User: How can a small helical binder grip a site where greasy side chains sit among positive charges and exposed loop backbone? The target is an amphibian phospholipase A2.

Target sequence: MNALMLLTTVIVCTSWVAHGGLLEFGIMIYRVTQRNPLISYVAYGCHCGHNGRGAPKDEVDWCCHAHDCCFGRMNELGCRPKTQPYTYTYIDGNLTCTDPENEKPDAACARQICECDKEAALCFKKNDGKYQRKYTFYINLFCRGPKPQC

Starting minibinder: QPKYTEAELRAALAEIAAKMAAVKAKIDSSDGDLAGEWEDVYDNLEDQYRAVRRMLKDPNLDPDDYYDQ

This is the structural model for those sequences.
Amino acid sequence: MNALMLLTTVIVCTSWVAHGGLLEFGIMIYRVTQRNPLISYVAYGCHCGHNGRGAPKDEVDWCCHAHDCCFGRMNELGCRPKTQPYTYTYIDGNLTCTDPENEKPDAACARQICECDKEAALCFKKNDGKYQRKYTFYINLFCRGPKPQC
Amino acid sequence: QPKYTEAELRAALAEIAAKMAAVKAKIDSSDGDLAGEWEDVYDNLEDQYRAVRRMLKDPNLDPDDYYDQ
């Protein structure tokens, strides 16, 4: 790989615009919370990283339940929330979804899925003081009680 | 009726043990703060393992009550 290709790759990689999907959701969470999402949120409680079972364990787990509900609404609209690319900026603590709202269906999906992810990331940040390590990598067997409706 | 069957509890032990082995490998391949984060995960998995072992004797025990030990 020559020096020009390396410089082009670096310039593209330093773009403040990120593309979506579950990988980009993880990067957004890291940017907002400063926690490693693959450790802290990938299997937290009963609703983070799972198809949701039982009652949420705490406020952080409730963030995940709300995110699951948001993705469920995206599925009902015919969107693909786990794979739909989206664009956003995160500058000086301000997270802004940037896809058009009122255009073609793909742009509407991207915008709304970004808003689902943004809401969850900010919910995690708001509740960071209530994060409980005992729920990290929590096994699904312990998830009991009634699952809340969306 | 117990909340959990013995088969479920034994499957959970196997699942937790497999996760502990994977996390141990992460600890061994990490340094500094990252290794510390993985060590905290390992400790949490040990607590879950102990909780399930106690539930094999009493399936109605609440695992969250024994988690803080």
């Amino acid at each position: 790989m020559n020096a020009l290709m390396l410089l082009t790759t670096v310039i593209v990689c330093t773009s403040w615009v990120a593309h979506g999907g579950l990988l980009e959701f993880g990067i957004m969470i890291y940017r907002v919370t400063q926690r490693n999402p693959l450790i802290s949120y990938v299997a937290y409680g009963c609703h983070c990283g799972h198809n949701g079972r039982g009652a949420p364990k705490d406020e952080v787990d409730w963030c995940c339940h709300a995110h699951d509900c948001c993705f469920g609404r995206m599925n009902e609209l015919g969107c693909r929330p786990k794979t739909q690319p989206y664009t956003y900026t995160y500058i000086d603590g301000n997270l802004t979804c940037t896809d058009p709202e009122n255009e073609k269906p793909d742009a509407a999906c991207a915008r709304q899925i970004c808003e689902c992810d943004k809401e969850a990331a900010l919910c995690f940040k708001k509740n960071d003081g209530k994060y409980q390590r005992k729920y990290t990598f929590y096994i699904n067997l312990f998830c009991r009680g009634p699952k809340p409706q969306c | 009726q117990p909340k959990y069957t013995e088969a479920e509890l034994r499957a959970a032990l196997a699942e937790i043990a497999a996760k502990m082995a994977a996390v141990k490998a992460k600890i061994d391949s990490s340094d500094g703060d990252l290794a510390g984060e993985w060590e905290d995960v390992y400790d949490n998995l040990e607590d879950q393992y102990r909780a399930v072992r106690r539930m094999l004797k009493d399936p109605n025990l609440d695992p969250d009550d024994y988690y803080d030990q």

Advisor: It has to cover the nonpolar surface while finding partners for polar groups that it takes out of water. The structures and binding effects here are all predictions, and none of these binders has been made or assayed.

User: What happens with Tyr4→Glu/Gln48→Met in the binder?

Advisor: Tyr4, in a loop, rests against target Leu141 and Arg144. Gln48, in helix 2, hydrogen-bonds to the backbone of target Phe137 and Ile139 and contacts Tyr138 and Phe142. The pair is expected to reduce affinity, so the starting sequence remains the parent, the design on which edits build. Glu4 pairs with target Arg144, while Met48 keeps nonpolar contact but loses the backbone bonds. Either edit could be responsible.

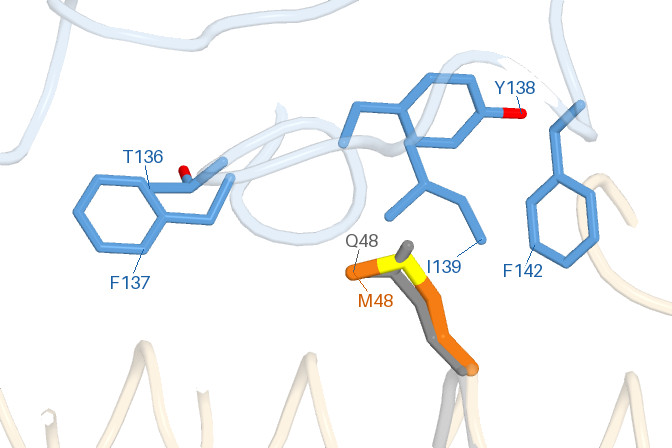
Gln48→Met beside target Phe137, Ile139 and Phe142, with the old side chain gray, the new one orange and target residues blue. Dashes in these pictures mark polar contacts in a single prediction; only those that persist from model to model count as bonds in the text.

User: And Asn44→Leu?

Advisor: Asn44, in helix 2, lies against target Lys134. Predicted affinity is about the same, and the parent stays. Leucine meets target Arg133 and Thr136 instead, and polar contacts elsewhere are both gained and lost, perhaps cancelling out.

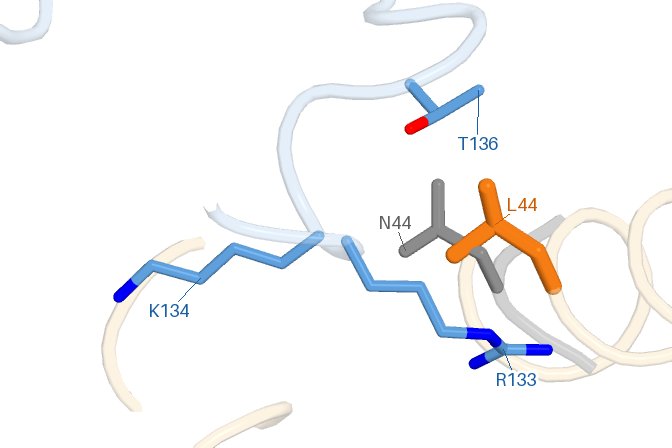
Asn44→Leu with target Arg133, Lys134 and Thr136.

User: What about Gln48→Thr?

Advisor: This replaces the glutamine bonded to the target loop's backbone. Affinity is expected to stay roughly level, and the edit is not kept. Threonine only grazes target Ile139 and Phe142, while binder Tyr4 gains contact with that phenylalanine. The contacts do not readily explain why losing the bonds costs so little.

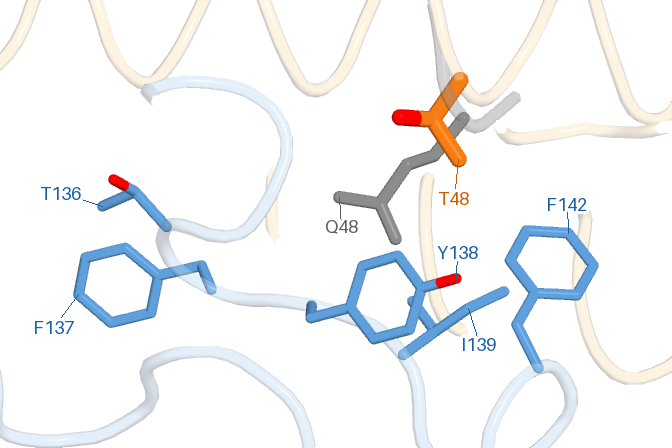
Gln48→Thr with target Phe137, Ile139 and Phe142.

User: How does Leu9→Ile/Met55→Trp fare?

Advisor: Leu9, in helix 1, brushes target Leu141, and Met55, in helix 2, sits against target Phe142. Together the edits are expected to reduce affinity, leaving the parent in place. Neither new residue holds a steady target contact, and binder Lys3 comes near the similarly charged target Arg144. Lost packing and repulsion may both contribute.

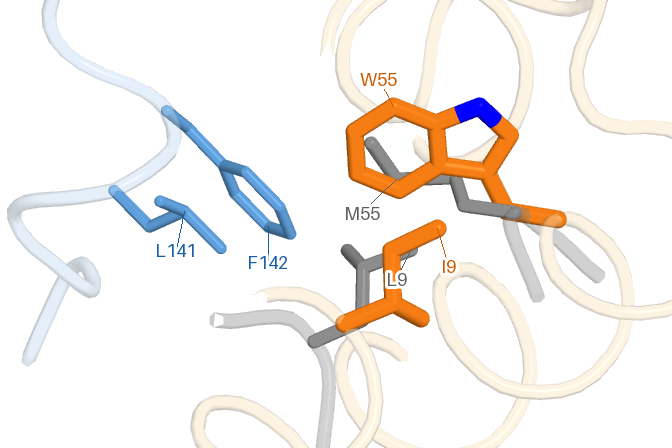
Leu9→Ile/Met55→Trp with target Leu141 and Phe142.

User: What does Ala12→Gly do?

Advisor: Ala12, in helix 1, lightly touches target Ile139 and Leu141. Removing its methyl group is expected to enhance affinity, and this design becomes the parent. Glycine retains only a faint contact with target Leu141. It usually destabilizes helices, and no new contact explains the gain, though it might let the target loop settle more comfortably.

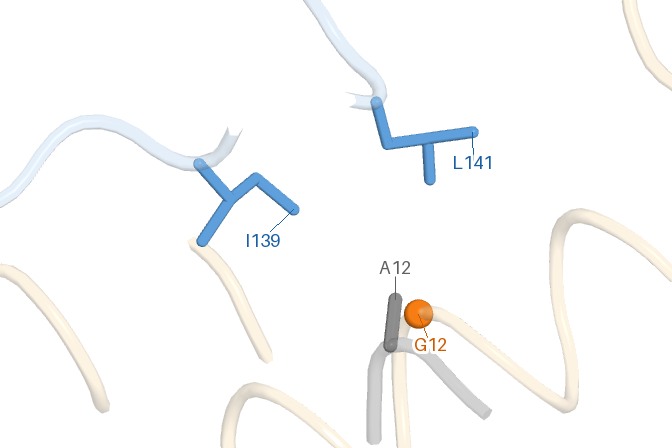
Ala12→Gly with target Ile139 and Leu141.

User: And Glu8→Ile on that parent?

Advisor: Glu8, in helix 1, now forms a salt bridge with target Arg144. The edit is expected to reduce affinity and is dropped. Isoleucine just reaches target Leu141, and binder Met55 loses its contact with target Phe142. A marginal nonpolar contact probably cannot replace the charge pair.

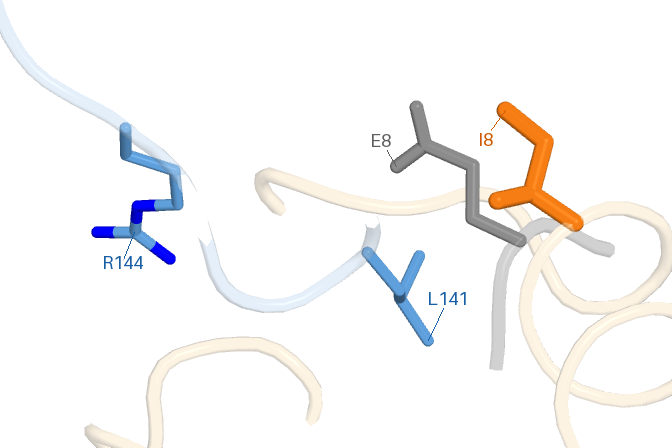
Glu8→Ile with target Leu141 and Arg144.

User: What about Glu8→Met/Ile16→Lys?

Advisor: Glu8 pairs with target Arg144, and Ile16, further along helix 1, leans on target Ile139. This combination is expected to reduce affinity sharply, so the parent stands. Met8 makes only glancing contacts, while Lys16 keeps touching target Ile139 and bonds to the backbone of Phe137. Binder Gln48 loses its own bond there, and the salt bridges to target Arg133 and Arg144 disappear. Removing an acid and adding a base plausibly suits this positive site poorly.

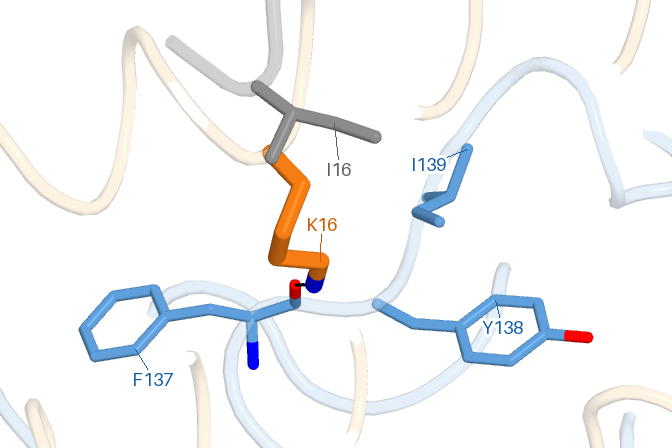
Ile16→Lys with target Phe137, Tyr138 and Ile139.

User: What comes of Glu15→Phe/Asp64→Glu?

Advisor: Glu15, in helix 1, skims target Ile139, and Asp64, in helix 3, pairs with target Lys57. A large reduction in affinity is expected, and neither edit is kept. Phe15 settles against target Ile139 and Glu64 preserves its salt bridge, but binder Glu8 and Met55 lose their contacts with target Arg144 and Phe142. Those losses may outweigh the added packing, though neither edit can be singled out.

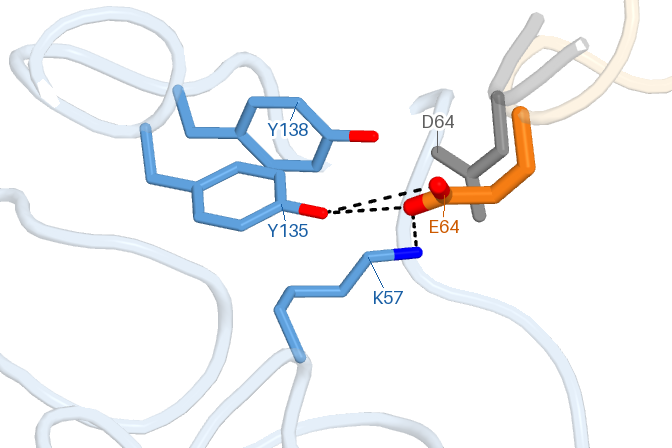
Asp64→Glu with target Lys57, Tyr135 and Tyr138.

User: And Asn44→Tyr/Gln48→Val?

Advisor: In this parent, Asn44 bonds to the backbone of target Arg133 and touches Lys134, while Gln48 bonds to the backbone of target Phe137 and Ile139. Replacing both is expected to reduce affinity greatly, and the parent is retained. No reliable bound arrangement emerges, so new contacts cannot be described. Each position tolerated a different single edit earlier, so the trouble may be losing both amides, or the shapes of these particular replacements.

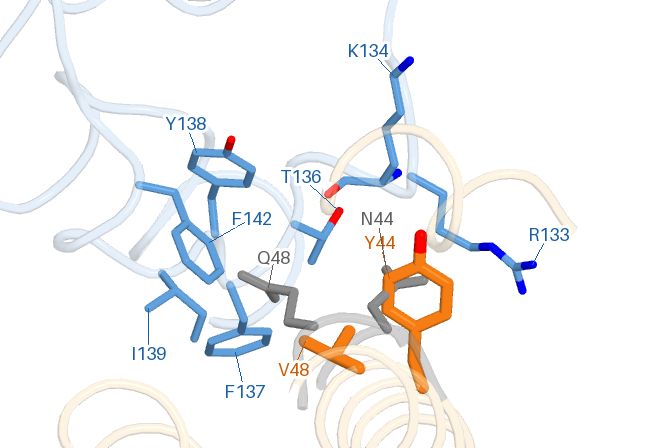
Asn44→Tyr/Gln48→Val with target Arg133, Lys134, Phe137 and Ile139.

User: How about Glu37→Gln/Asp68→Leu?

Advisor: Glu37, in helix 2, lies against target Ile39, and Asp68, in helix 3, forms a salt bridge with target Lys134. The pair is expected to enhance affinity, and both edits pass into the parent. Gln37 still contacts target Ile39, Leu68 only brushes target Lys134 and Tyr135, and binder Tyr67 leaves that lysine. These contacts do not account for the gain. Neutral side chains may be cheaper to remove from water, but the credit cannot be divided.

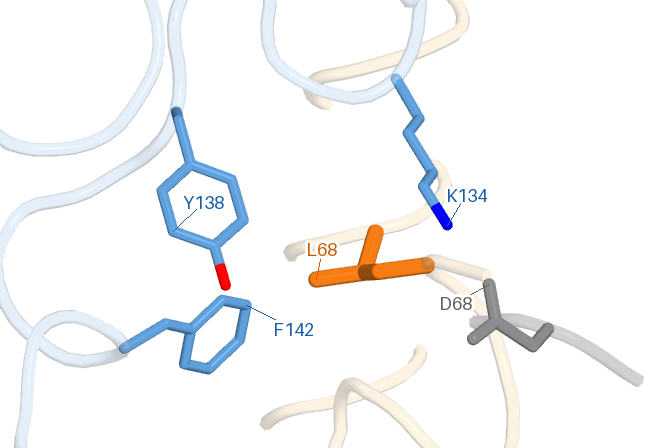
Asp68→Leu with target Lys134, Tyr138 and Phe142, the old binder overlaid on the new pose.

User: What does Tyr4→Phe change?

Advisor: Tyr4 rests on target Leu141 and Arg144. Deleting its hydroxyl is expected to reduce affinity, so tyrosine stays. Phenylalanine keeps both contacts, but the backbone of binder Lys3 loses a hydrogen bond to target Arg144. The hydroxyl may help position this binder loop.

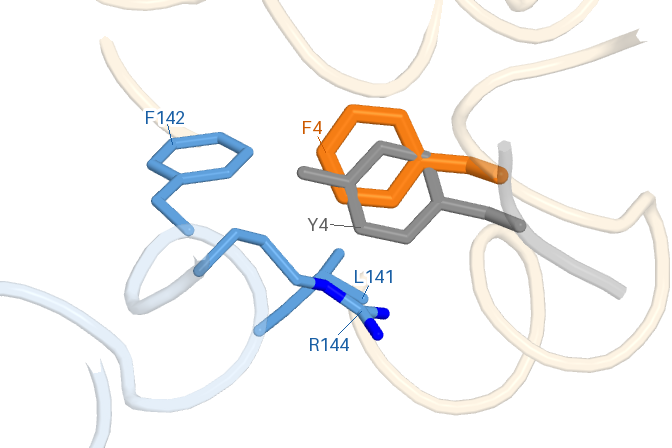
Tyr4→Phe with target Leu141, Phe142 and Arg144.

User: And Ile16→Ala?

Advisor: Ile16 presses against target Ile139. The smaller residue is expected to enhance affinity, giving a new parent. Alanine scarcely reaches that isoleucine, but binder Glu15 now contacts target Asn140 and hydrogen-bonds to the backbone of Asn140 and Leu141. Trimming the side chain probably lets its neighbor engage the loop.

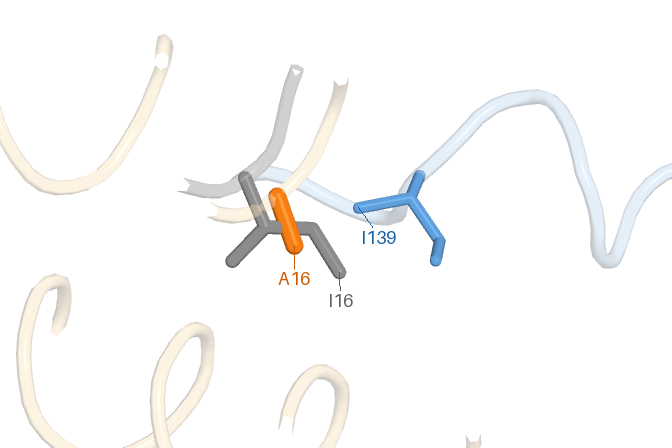
Ile16→Ala with target Ile139.

User: What happens with Pro63→Phe?

Advisor: Pro63, in helix 3, sits against target Phe142. Reduced affinity is expected, and the parent keeps proline. Phenylalanine touches the same residue, and binder Ala16 gains contact with target Ile139, so the contacts leave the loss unexplained. Proline's compact, rigid ring may help set the local shape.

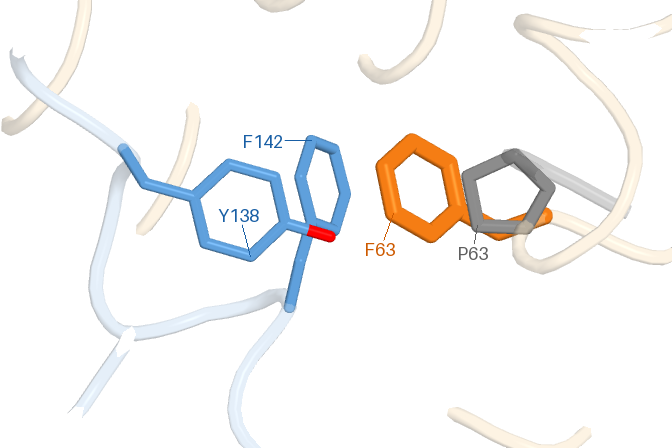
Pro63→Phe with target Tyr138 and Phe142.

User: What about Gln48→Thr on the present parent?

Advisor: Gln48 still bonds to the backbone of target Phe137 and Ile139, and contacts Tyr138, Ile139 and Phe142. This time the edit is expected to reduce affinity, and it is set aside. Threonine retains only target Ile139, binder Val23 leaves target Phe137, and binder Asn44 loses its bond to the backbone of target Thr136. Since the same edit was neutral earlier, this interface seems to depend more on glutamine's reach.

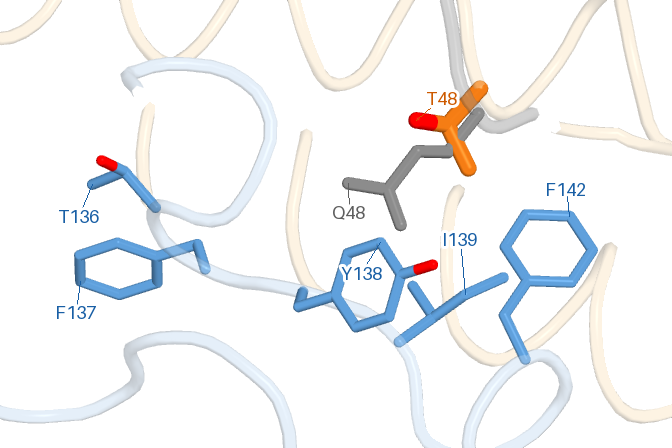
Gln48→Thr with target Thr136, Phe137, Tyr138, Ile139 and Phe142.

User: And Leu34→Ser/Gln48→Leu?

Advisor: Leu34, in helix 2, grazes target Asn36 and Ile39, while Gln48 holds the target loop's backbone. These edits are expected to reduce affinity substantially, and the parent is unchanged. Ser34 faintly touches target Ile39. Leu48 preserves glutamine's packing but cannot make its hydrogen bonds, and binder Lys3 and Asn44 lose bonds to target Arg144 and Lys134. Packing alone may be insufficient here, although the serine could share the blame.

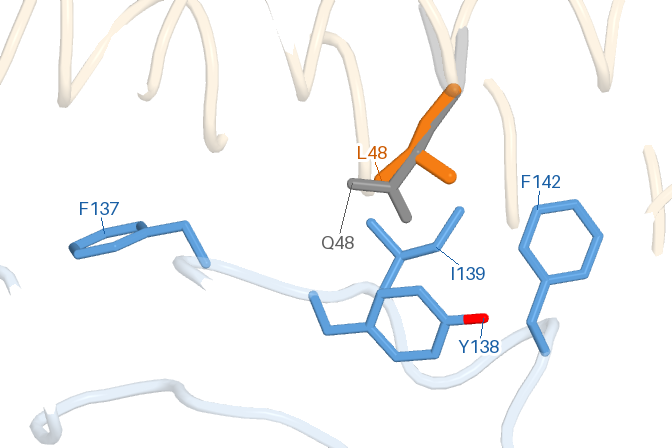
Gln48→Leu with target Phe137, Tyr138, Ile139 and Phe142, the old binder overlaid on the new pose.

User: How does Lys19→Arg/Val41→Gln fare?

Advisor: Lys19, in helix 1, lightly meets target Tyr138, Ile139 and Asn140. Val41, in helix 2, lies against target Phe137. The pair is expected to reduce affinity steeply and is not adopted. Arg19 bonds to the backbone of target Tyr138, and Gln41 contacts target Ile39, Thr136 and Phe137, but binder Lys3 and Asn44 again lose their bonds to target Arg144 and Lys134. Those losses, or an amide placed among greasy groups, could explain the drop.

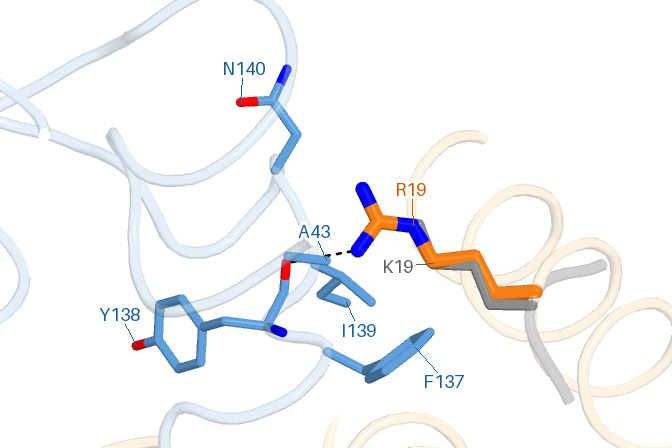
Lys19→Arg with target Phe137, Tyr138, Ile139 and Asn140.

User: Which design comes out best overall?

Advisor: The one carrying Ala12→Gly/Ile16→Ala/Glu37→Gln/Asp68→Leu. Together these edits are expected to enhance affinity greatly over the start, and the interface is modelled with confidence.

Final sequence: QPKYTEAELRAGLAEAAAKMAAVKAKIDSSDGDLAGQWEDVYDNLEDQYRAVRRMLKDPNLDPDDYYLQ

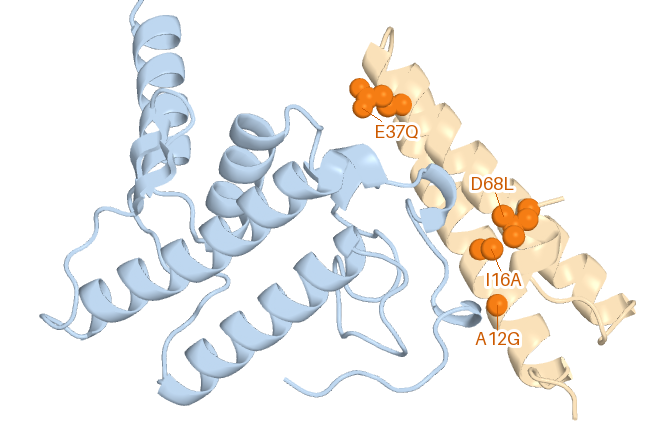
The whole final complex, with the target pale blue, the binder pale orange and side chains that differ from the start as orange spheres.

User: So what does this target want from a binder?

Advisor: The predictions favor nonpolar cover around a set of hydrogen bonds to the target's backbone. Binder Val23, Trp38, Val41 and Leu45 surround target Phe137, while binder Val52, Met55, Pro63 and Tyr67 surround target Phe142. The amides of binder Asn44 and Gln48, with the carboxylate of Glu15, supply the backbone bonds. Acids at binder positions 8 and 40 pair with target Arg144 and Arg133, and tyrosine is preferred to phenylalanine at binder position 4.

They also favor small residues at binder positions 12 and 16, and neutral Gln37 and Leu68 taken together, so not every salt bridge needs preserving. They disfavor losing the acid at position 8, replacing Gln48 in the refined interface, and putting phenylalanine at position 63. Large aromatics at 15, 44 or 55, lysine at 16 and glutamine at 41 are suspect too, though each appears only alongside another edit.